# Reading a minibinder's interface with a GIY-YIG nuclease family protein

The binder covers a surface where a helix of the target lies beside short strands and their adjoining loops, a mix of greasy, polar and charged side chains. The target is a GIY-YIG nuclease family protein from Gammaproteobacteria, and the binder is a helical miniprotein of 77 residues. Nothing here is measured in a lab: every structure and outcome is a computer prediction.

Target sequence: MNISLARLDAREKWSVYLILASDTSLYCGITNDVERRFKQHQTGKGAKYFRGRQPVKVAWQLNNLTHRQAAAIEPKIKKLSRKRKCQLVNQQSNYSELEQILATK

Starting binder: EEEEEEEKLLRLFLEMFAAALAYLIKTRKLKKGADKKYIERVAKRYEKTFGKKGAKEFKKEAKKIFKRILKEAKENQ

In silico complex, binder last:
């Protein structure tokens, strides 16, 4: 009921995330609630990607996006090579660093 | 510089392997006898990304990690 200052930008509560799967691949998605979405993936109520793979943990996430920002970023991250996705995880990249990675092929 | 970057990525991939393996063992979702196939599958993923030489090093380290994690899991039973 109470809206704290931490929730000032409710329209900017979307996240882009990478989930480490049990085959060591990285799955990219967007959501407005990373914890809930991860549980959905764990319990078979999420993406088909996890029907043969277990979601191990959220390896990287970028928070406080509008839905439009997250939707624009998601396909760009999906197109990244595995090496580039690993770099996002290794550096724990923020928005500026992500833009840098996306600008270099 | 390039060698340093590949070494960091090797470590990251080994860390991801260790996390995934620990999860599978903890949740009892790693089938008995599937360990060699699992390591081989992951090493092949690394090879596609980082080459054959890196994949051999990955596989060597992954086997050590597997033995350590399995031993720790048995000691906690």
């Amino acid at each position: 009921m109470n809206i704290s200052l931490a929730r000032l930008d409710a329209r900017e509560k979307w996240s882009v995330y990478l989930i480490l799967a049990s085959d060591t691949s990285l799955y990219c998605g967007i959501t407005n609630d990373v914890e809930r979405r991860f549980k959905q993936h764990q319990t078979g109520k999420g993406a088909k990607y996890f029907r043969g793979r277990q979601p191990v943990k959220v390896a990287w996430q970028l928070n406080n996006l509008t839905h439009r920002q997250a939707a624009a970023i998601e396909p760009k991250i999906k197109k990244l090579s595995r090496k580039r996705k690993c770099q996002l995880v290794n550096q724990q990249s923020n928005y500026s660093e992500l833009e840098q990675i996306l600008a270099t092929k | 510089e390039e060698e340093e970057e590949e070494e960091k990525l090797l470590r990251l991939f080994l860390e991801m392997f260790a996390a995934a393996l620990a999860y599978l063992i903890k949740t009892r979702k790693l089938k008995k006898g599937a360990d060699k196939k699992y390591i081989e599958r992951v090493a092949k993923r690394y090879e596609k990304t980082f080459g054959k030489k890196g994949a051999k090093e990955f596989k060597k380290e992954a086997k050590k990690i597997f033995k350590r994690i399995l031993k720790e899991a048995k000691e906690n039973q």

Each step adds mutations to the current lead, the best design so far, and is compared with it. All mutations are in the binder, and target residues are always marked as such. Because mutations arrive in groups, the explanations are inferences.

## Step 1

Q: Say we engineer F13E+A20V+T49V into the binder. Is the prediction a gain, a loss, or no real change in binding?

A: A predicted gain, and this variant becomes the current lead. In the first helix, F13 rests on target C86, whereas E13 forms a salt bridge with target R82. V20 extends alanine's contact with target S22 to target L20 and T24. In the second helix, position 49 lets go of target K83. Charge pairing and fuller packing plausibly outweigh that loss.

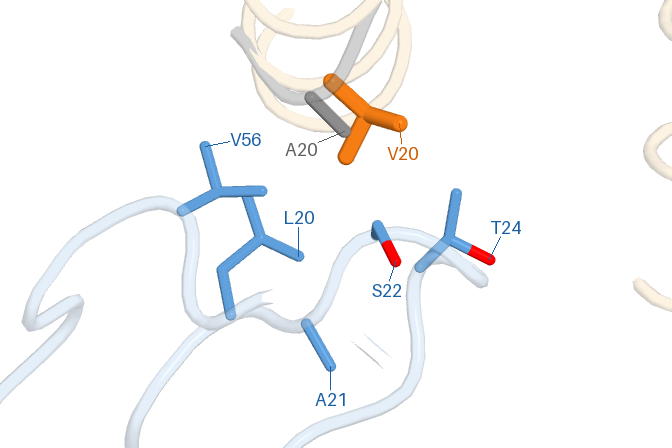
A20V near target L20, S22 and T24, with the old side chain gray, the new one orange and target residues blue. In every panel, a dashed line is a polar contact in that particular model; the text follows the consensus of the predictions, so the two can differ.

## Step 2

Q: Is the L9N+E13Q+L24M variant predicted to bind more tightly than the current lead?

A: No, less tightly. L9, in the first helix, lies against target K83, while the polar N9 only grazes target N90. Q13 hydrogen-bonds to target R82 but offers no opposite charge, and M24 loses a faint contact with target S22. Poorer packing and charge pairing may both contribute.

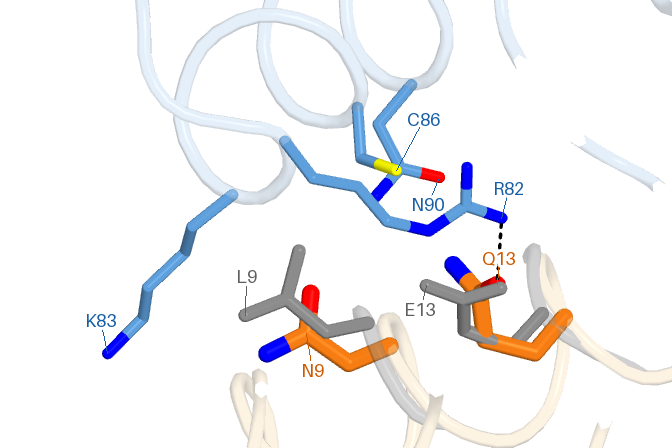
L9N and E13Q beside target R82, K83, C86 and N90.

## Step 3

Q: Which tag fits the predicted binding of L9Y+L12M+M16A: better, worse or tie?

A: Worse. Y9 adds target C86 to its contact with target K83. M12 keeps leucine's hold on target C86, V89 and N90 and also reaches target L26. A16 still meets target L20, though with less bulk. Binder E5 loses its hydrogen bond to target Q87, so the extra contacts may come with a poorer overall fit.

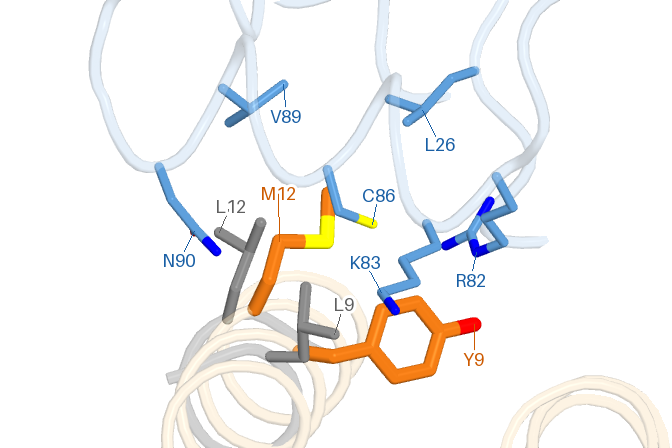
L12M and L9Y among target L26, K83, C86, V89 and N90.

## Step 4

Q: How is E13T+Y23F+K29E expected to bind compared with the current lead?

A: Much more weakly, by prediction. The short, neutral T13 gives up the salt bridge with target R82. F23 packs against target Q54 and V56 as tyrosine does. In the binder's loop, E29 keeps lysine's hydrogen bond to target Q54 but not its packing. The missing salt bridge is a likely contributor.

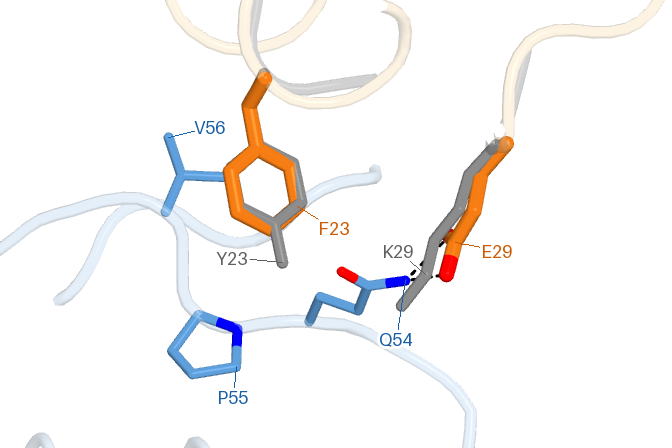
Y23F and K29E next to target Q54, P55 and V56.

## Step 5

Q: Suppose the binder carries E5A+L12N+V20T. Does modelled binding show a gain, a loss, or no real change?

A: A large predicted loss, with no reliable placement on the target. A5 cannot make E5's hydrogen bond to target Q87. N12 puts a short amide where leucine covers target C86 and V89, and T20 adds a hydroxyl beside target L20. Without a trustworthy structure, their effects cannot be separated.

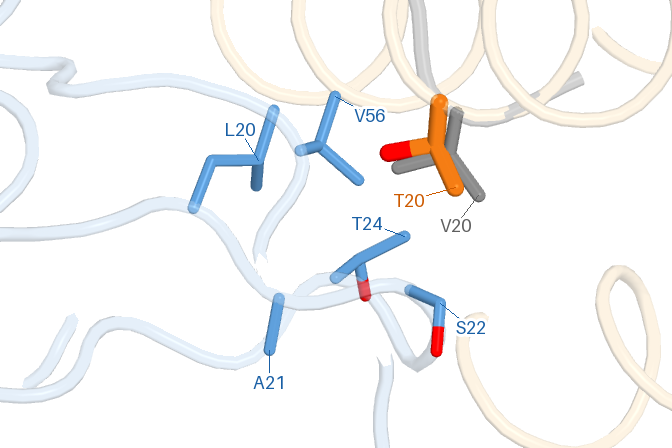
V20T with target L20, S22 and T24.

## Step 6

Q: Does E13F+V20A+Y46V bind more tightly than the current lead in the prediction?

A: No, less tightly. F13 leans on target R82 and C86 in place of the salt bridge, and A20 retreats from target L20 and T24, keeping only target S22. Position 46 has no lasting contact either way. Undoing these two mutations from step 1 suggests that at least one of them matters.

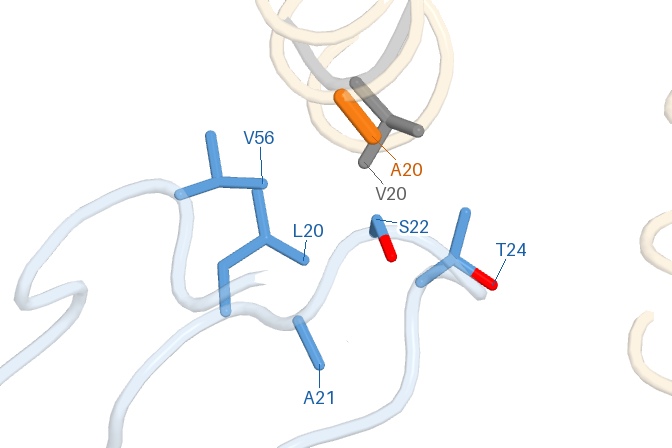
V20A facing target L20, S22 and T24.

## Step 7

Q: Better, worse or tie: how does L9Y+E13R+K29R fare in computed binding?

A: Worse. Y9 spreads from target K83 onto target R82 and C86, and R29 preserves lysine's contacts with target Q54. R13, however, sets a positive charge beside target R82. Repulsion in place of attraction is a plausible cause, although Y9 also appears in the weaker step 3 variant.

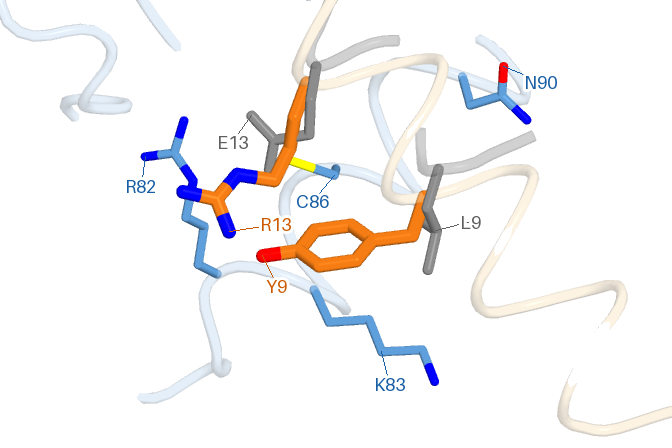
L9Y and E13R near target R82, K83 and C86.

## Step 8

Q: Describe the predicted binding of K29R+R45Q+Y46F relative to the current lead.

A: It is about the same. R29 stays against target Q54 without lysine's hydrogen bond, and position 46 still has no stable partner. R45, in the second helix, hydrogen-bonds to target T24 but sits near the like-charged target R82. Q45 gives up both the bond and the repulsion, which may cancel out.

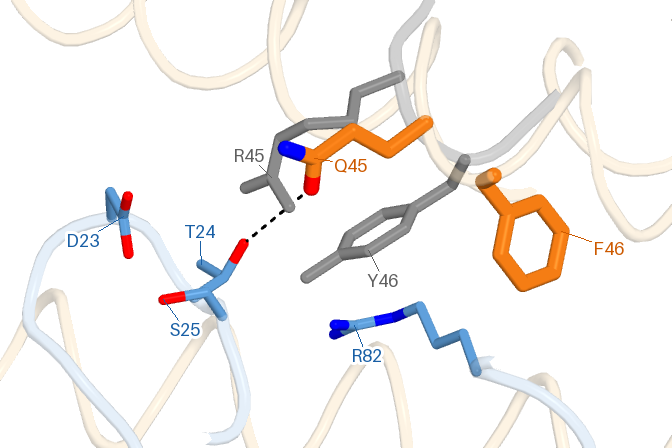
R45Q and Y46F near target D23, T24 and R82.

## Step 9

Q: Say we introduce V20S+D35E+Y38F. Is a gain, a loss, or no real change in binding expected?

A: A large predicted gain, making this the current lead. S20 trades valine's packing on target L20 and T24 for a hydrogen bond to the backbone of target A21, while staying against target S22. F38 loses tyrosine's bond to the backbone of target S22, and position 35 remains out of contact. Binder R45 gains a backbone bond and packing at target T24. A small polar residue at 20 may let this loop sit closer, though S20 is not tested alone.

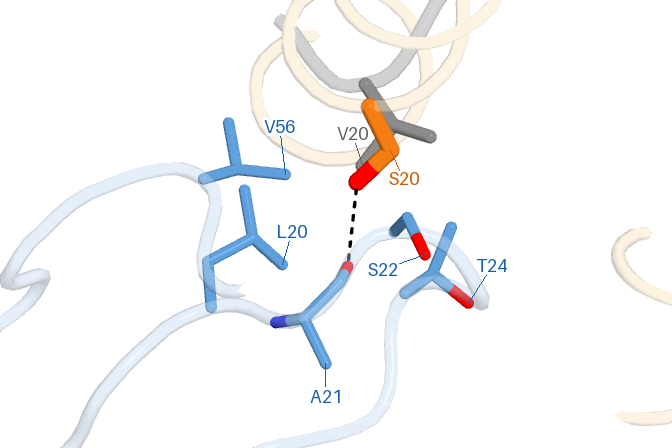
V20S beside target L20, A21, S22 and T24.

## Step 10

Q: Is F17V+L24S+K29L modelled as a tighter binder than the current lead?

A: No, it is predicted to be far weaker, and no convincing complex emerges. In the lead, F17 brushes target T24, L24 rests on target S22, and K29 lies along target Q54. Shrinking two hydrophobic side chains could weaken the interface or the binder's own core.

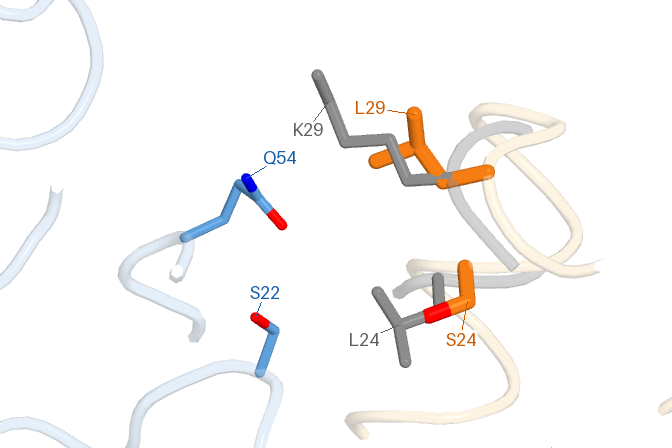
L24S and K29L near target S22 and Q54, with the variant laid onto the earlier design's pose.

## Step 11

Q: Tag the predicted binding of M16Y+K29S+V49T as better, worse or tie.

A: Roughly a tie, so the lead stands. Y16 keeps methionine's contacts with target L20 and L26 and reaches target A59. S29 leaves target Q54, and T49 keeps target K83 but loses target R82. Position 16 apparently has room for a ring, and the contact at 29 seems dispensable here.

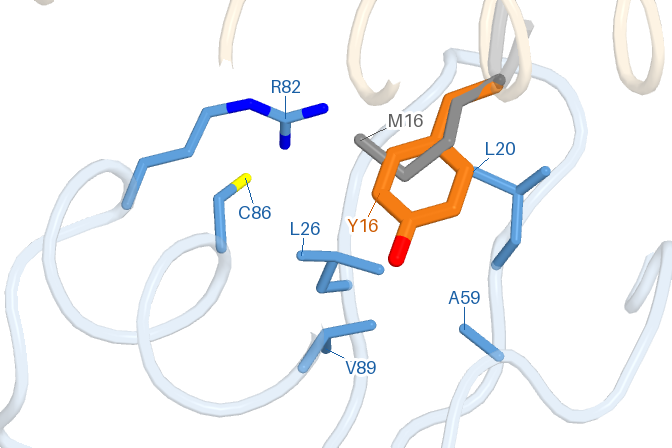
M16Y among target L20, L26, A59 and V89.

## Step 12

Q: How should L12Y+M16Q+F38I bind, according to the prediction, next to the current lead?

A: Far more weakly in the model, which finds no dependable binding position. Y12 may crowd leucine's site on target C86, V89 and N90. Q16 brings an amide to the greasy target L20 and L26, and I38 removes a ring that skims the target's S22 loop. Any of these could contribute.

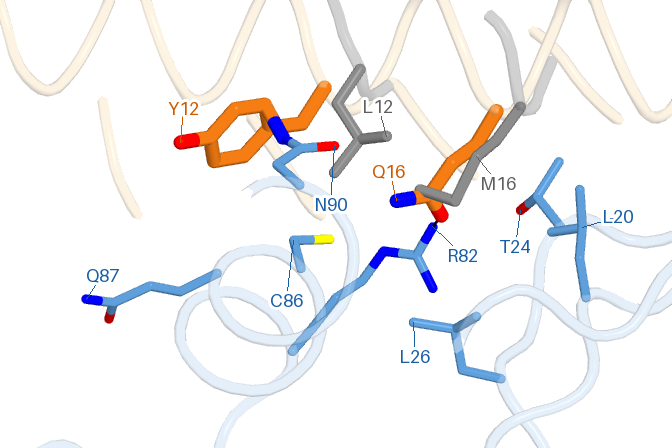
M16Q and L12Y with target L20, L26, C86 and N90.

## Step 13

Q: With K29R+K37A+F66Y in the binder, is predicted binding a gain, a loss, or no real change?

A: No real change. R29 lies along target Q54 just as lysine does. Position 37 in the second helix and position 66 in the third make no sustained target contact before or after, so the interface is essentially undisturbed.

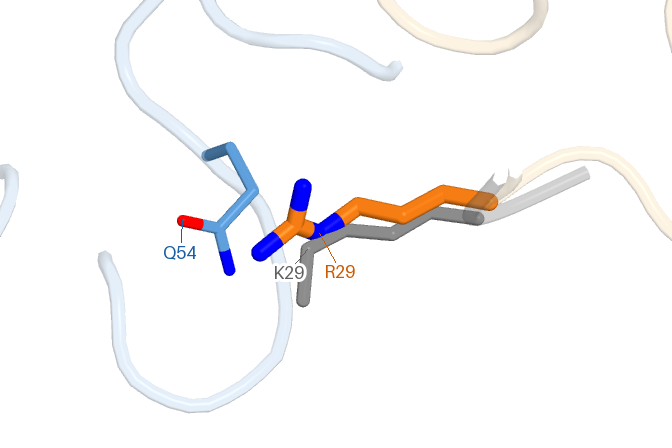
K29R alongside target Q54.

## Step 14

Q: Is K29R+V49T+F50M expected to hold the target more tightly than the current lead?

A: No, about as tightly. R29 again keeps target Q54, while T49 retains target K83 and releases target R82. M50 loses phenylalanine's contact with target K83, and binder E5 drops its bond to target Q87. These contacts at the edge appear to matter little here.

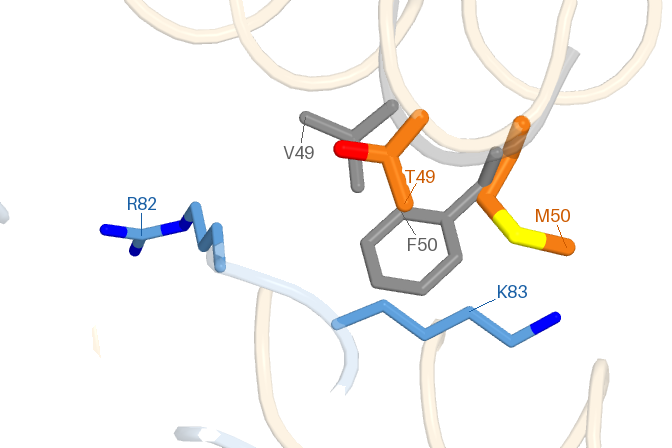
V49T and F50M near target R82 and K83.

## Step 15

Q: Better, worse or tie for the modelled binding of A19S+L24F+R45N?

A: Much worse. S19, like alanine, only skims target L20 and V56, now also grazing target K57. F24 stays on target S22. The short N45 loses arginine's hydrogen bonds to target T24 and its packing there and on target R82. Since glutamine is tolerated in step 8, either R45 matters more after step 9 or the other mutations share the cost.

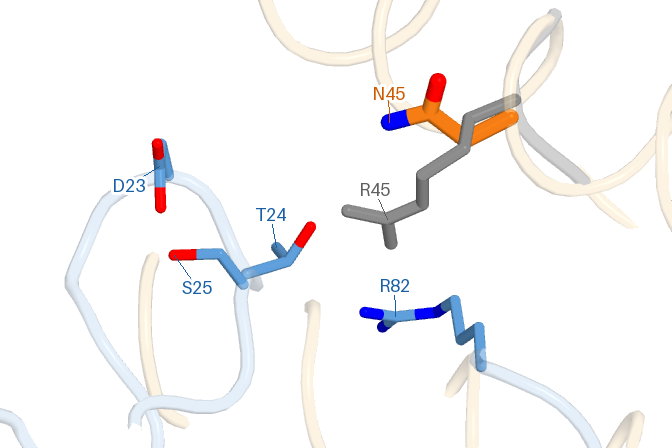
R45N near target D23, T24 and R82.

## Step 16

Q: Describe how L12K+Y23F+L24I is predicted to bind compared with the current lead.

A: Much as the lead does. K12 keeps leucine's contacts with target C86, V89 and N90, probably through the hydrocarbon stretch of its side chain. F23 adds target S22 to its contacts with target Q54 and V56, and I24 takes over leucine's place on target S22.

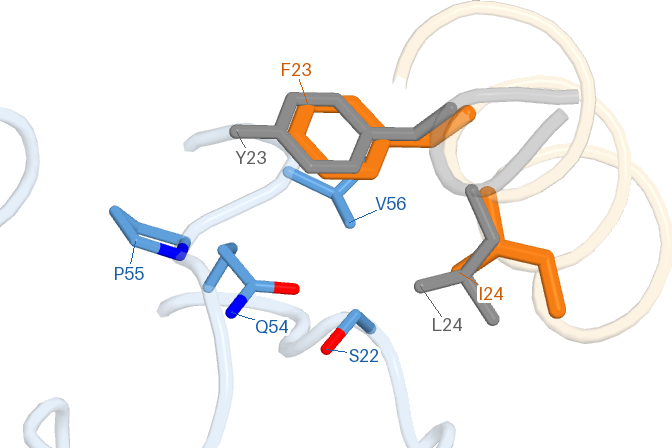
Y23F and L24I beside target S22, Q54 and V56.

## Step 17

Q: Say we build in L9K+A19M+V42K. Does the prediction give a gain, a loss, or no real change in binding?

A: A large predicted loss, with no credible bound arrangement. K9 puts a positive charge where leucine packs against target K83 and C86. M19 may be too large beside target L20 and V56, and K42 replaces a valine close to target T24. Repulsion and crowding are both possible.

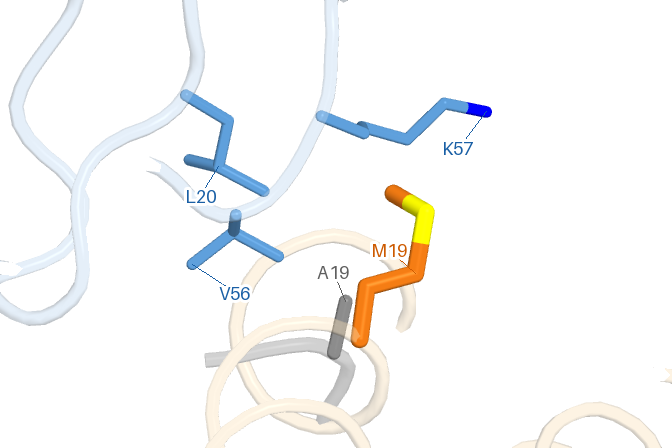
A19M near target L20, V56 and K57.

## Step 18

Q: Does L9A+S20A+F50L beat the current lead in predicted tightness of binding?

A: No, it is modelled as far weaker. A9 falls short of target K83 and C86, and L50 also loses target K83. A20 still meets target S22 but has no hydroxyl for the backbone of target A21. Step 14 tolerates losing the contact at 50, which points toward positions 9 and 20.

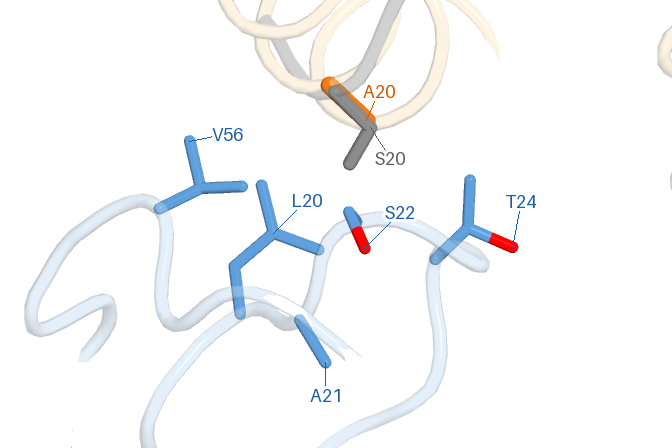
S20A beside target A21, S22 and T24.

## Step 19

Q: Which tag suits the computed binding of L21V+Y23F+K29R: better, worse or tie?

A: Better, and it becomes the current lead. F23 adds target S22 to tyrosine's contacts with target Q54 and V56. R29 keeps target Q54, and position 21 has no regular target contact as leucine or valine. F23 and R29 each appear in earlier ties, so the contacts do not fully explain the gain.

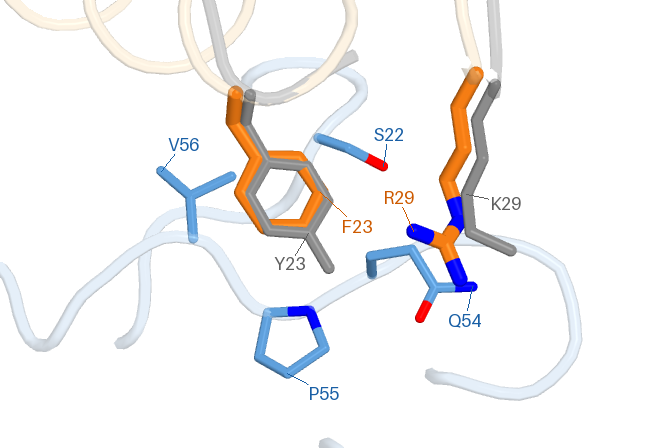
Y23F and K29R beside target S22, Q54 and V56.

## What the predictions favor

The best design overall comes from step 19 and is predicted to bind far better than the start, with a confidently modelled interface. It carries F13E+A20S+L21V+Y23F+K29R+D35E+Y38F+T49V.

Final binder: EEEEEEEKLLRLELEMFAASVAFLIKTRRLKKGAEKKFIERVAKRYEKVFGKKGAKEFKKEAKKIFKRILKEAKENQ

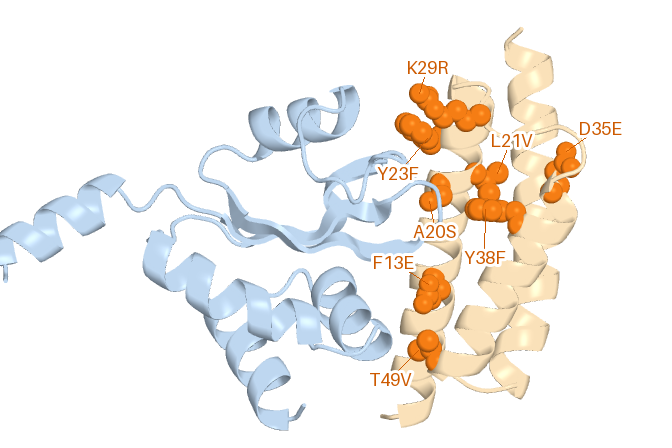
The whole final complex, with the target pale blue, the binder pale orange and side chains that differ from the start as orange spheres.

Along the target's helix, the predictions favor glutamate at binder position 13, paired with target R82, and leucine at 9, against target K83 and C86. Every variant replacing either scores as a weaker predicted binder, though always with other mutations present. Position 12 suits a chain with a hydrocarbon stretch, leucine or lysine, over target C86 and V89.

At the target's strands and loops, they favor methionine or tyrosine at 16 on target L20, and serine at 20 for the backbone of target A21. An aromatic ring at 23 covers target Q54 and V56, leucine or isoleucine at 24 meets target S22, and arginine at 45 bonds to target T24. Positions 29, 49 and 50 are more forgiving.

The predictions argue against positive charge at 9 or 13 near target R82 and K83, stripping the hydroxyl from S20, and putting amides at 12 or 16. Keeping alanine at 19 also looks safest.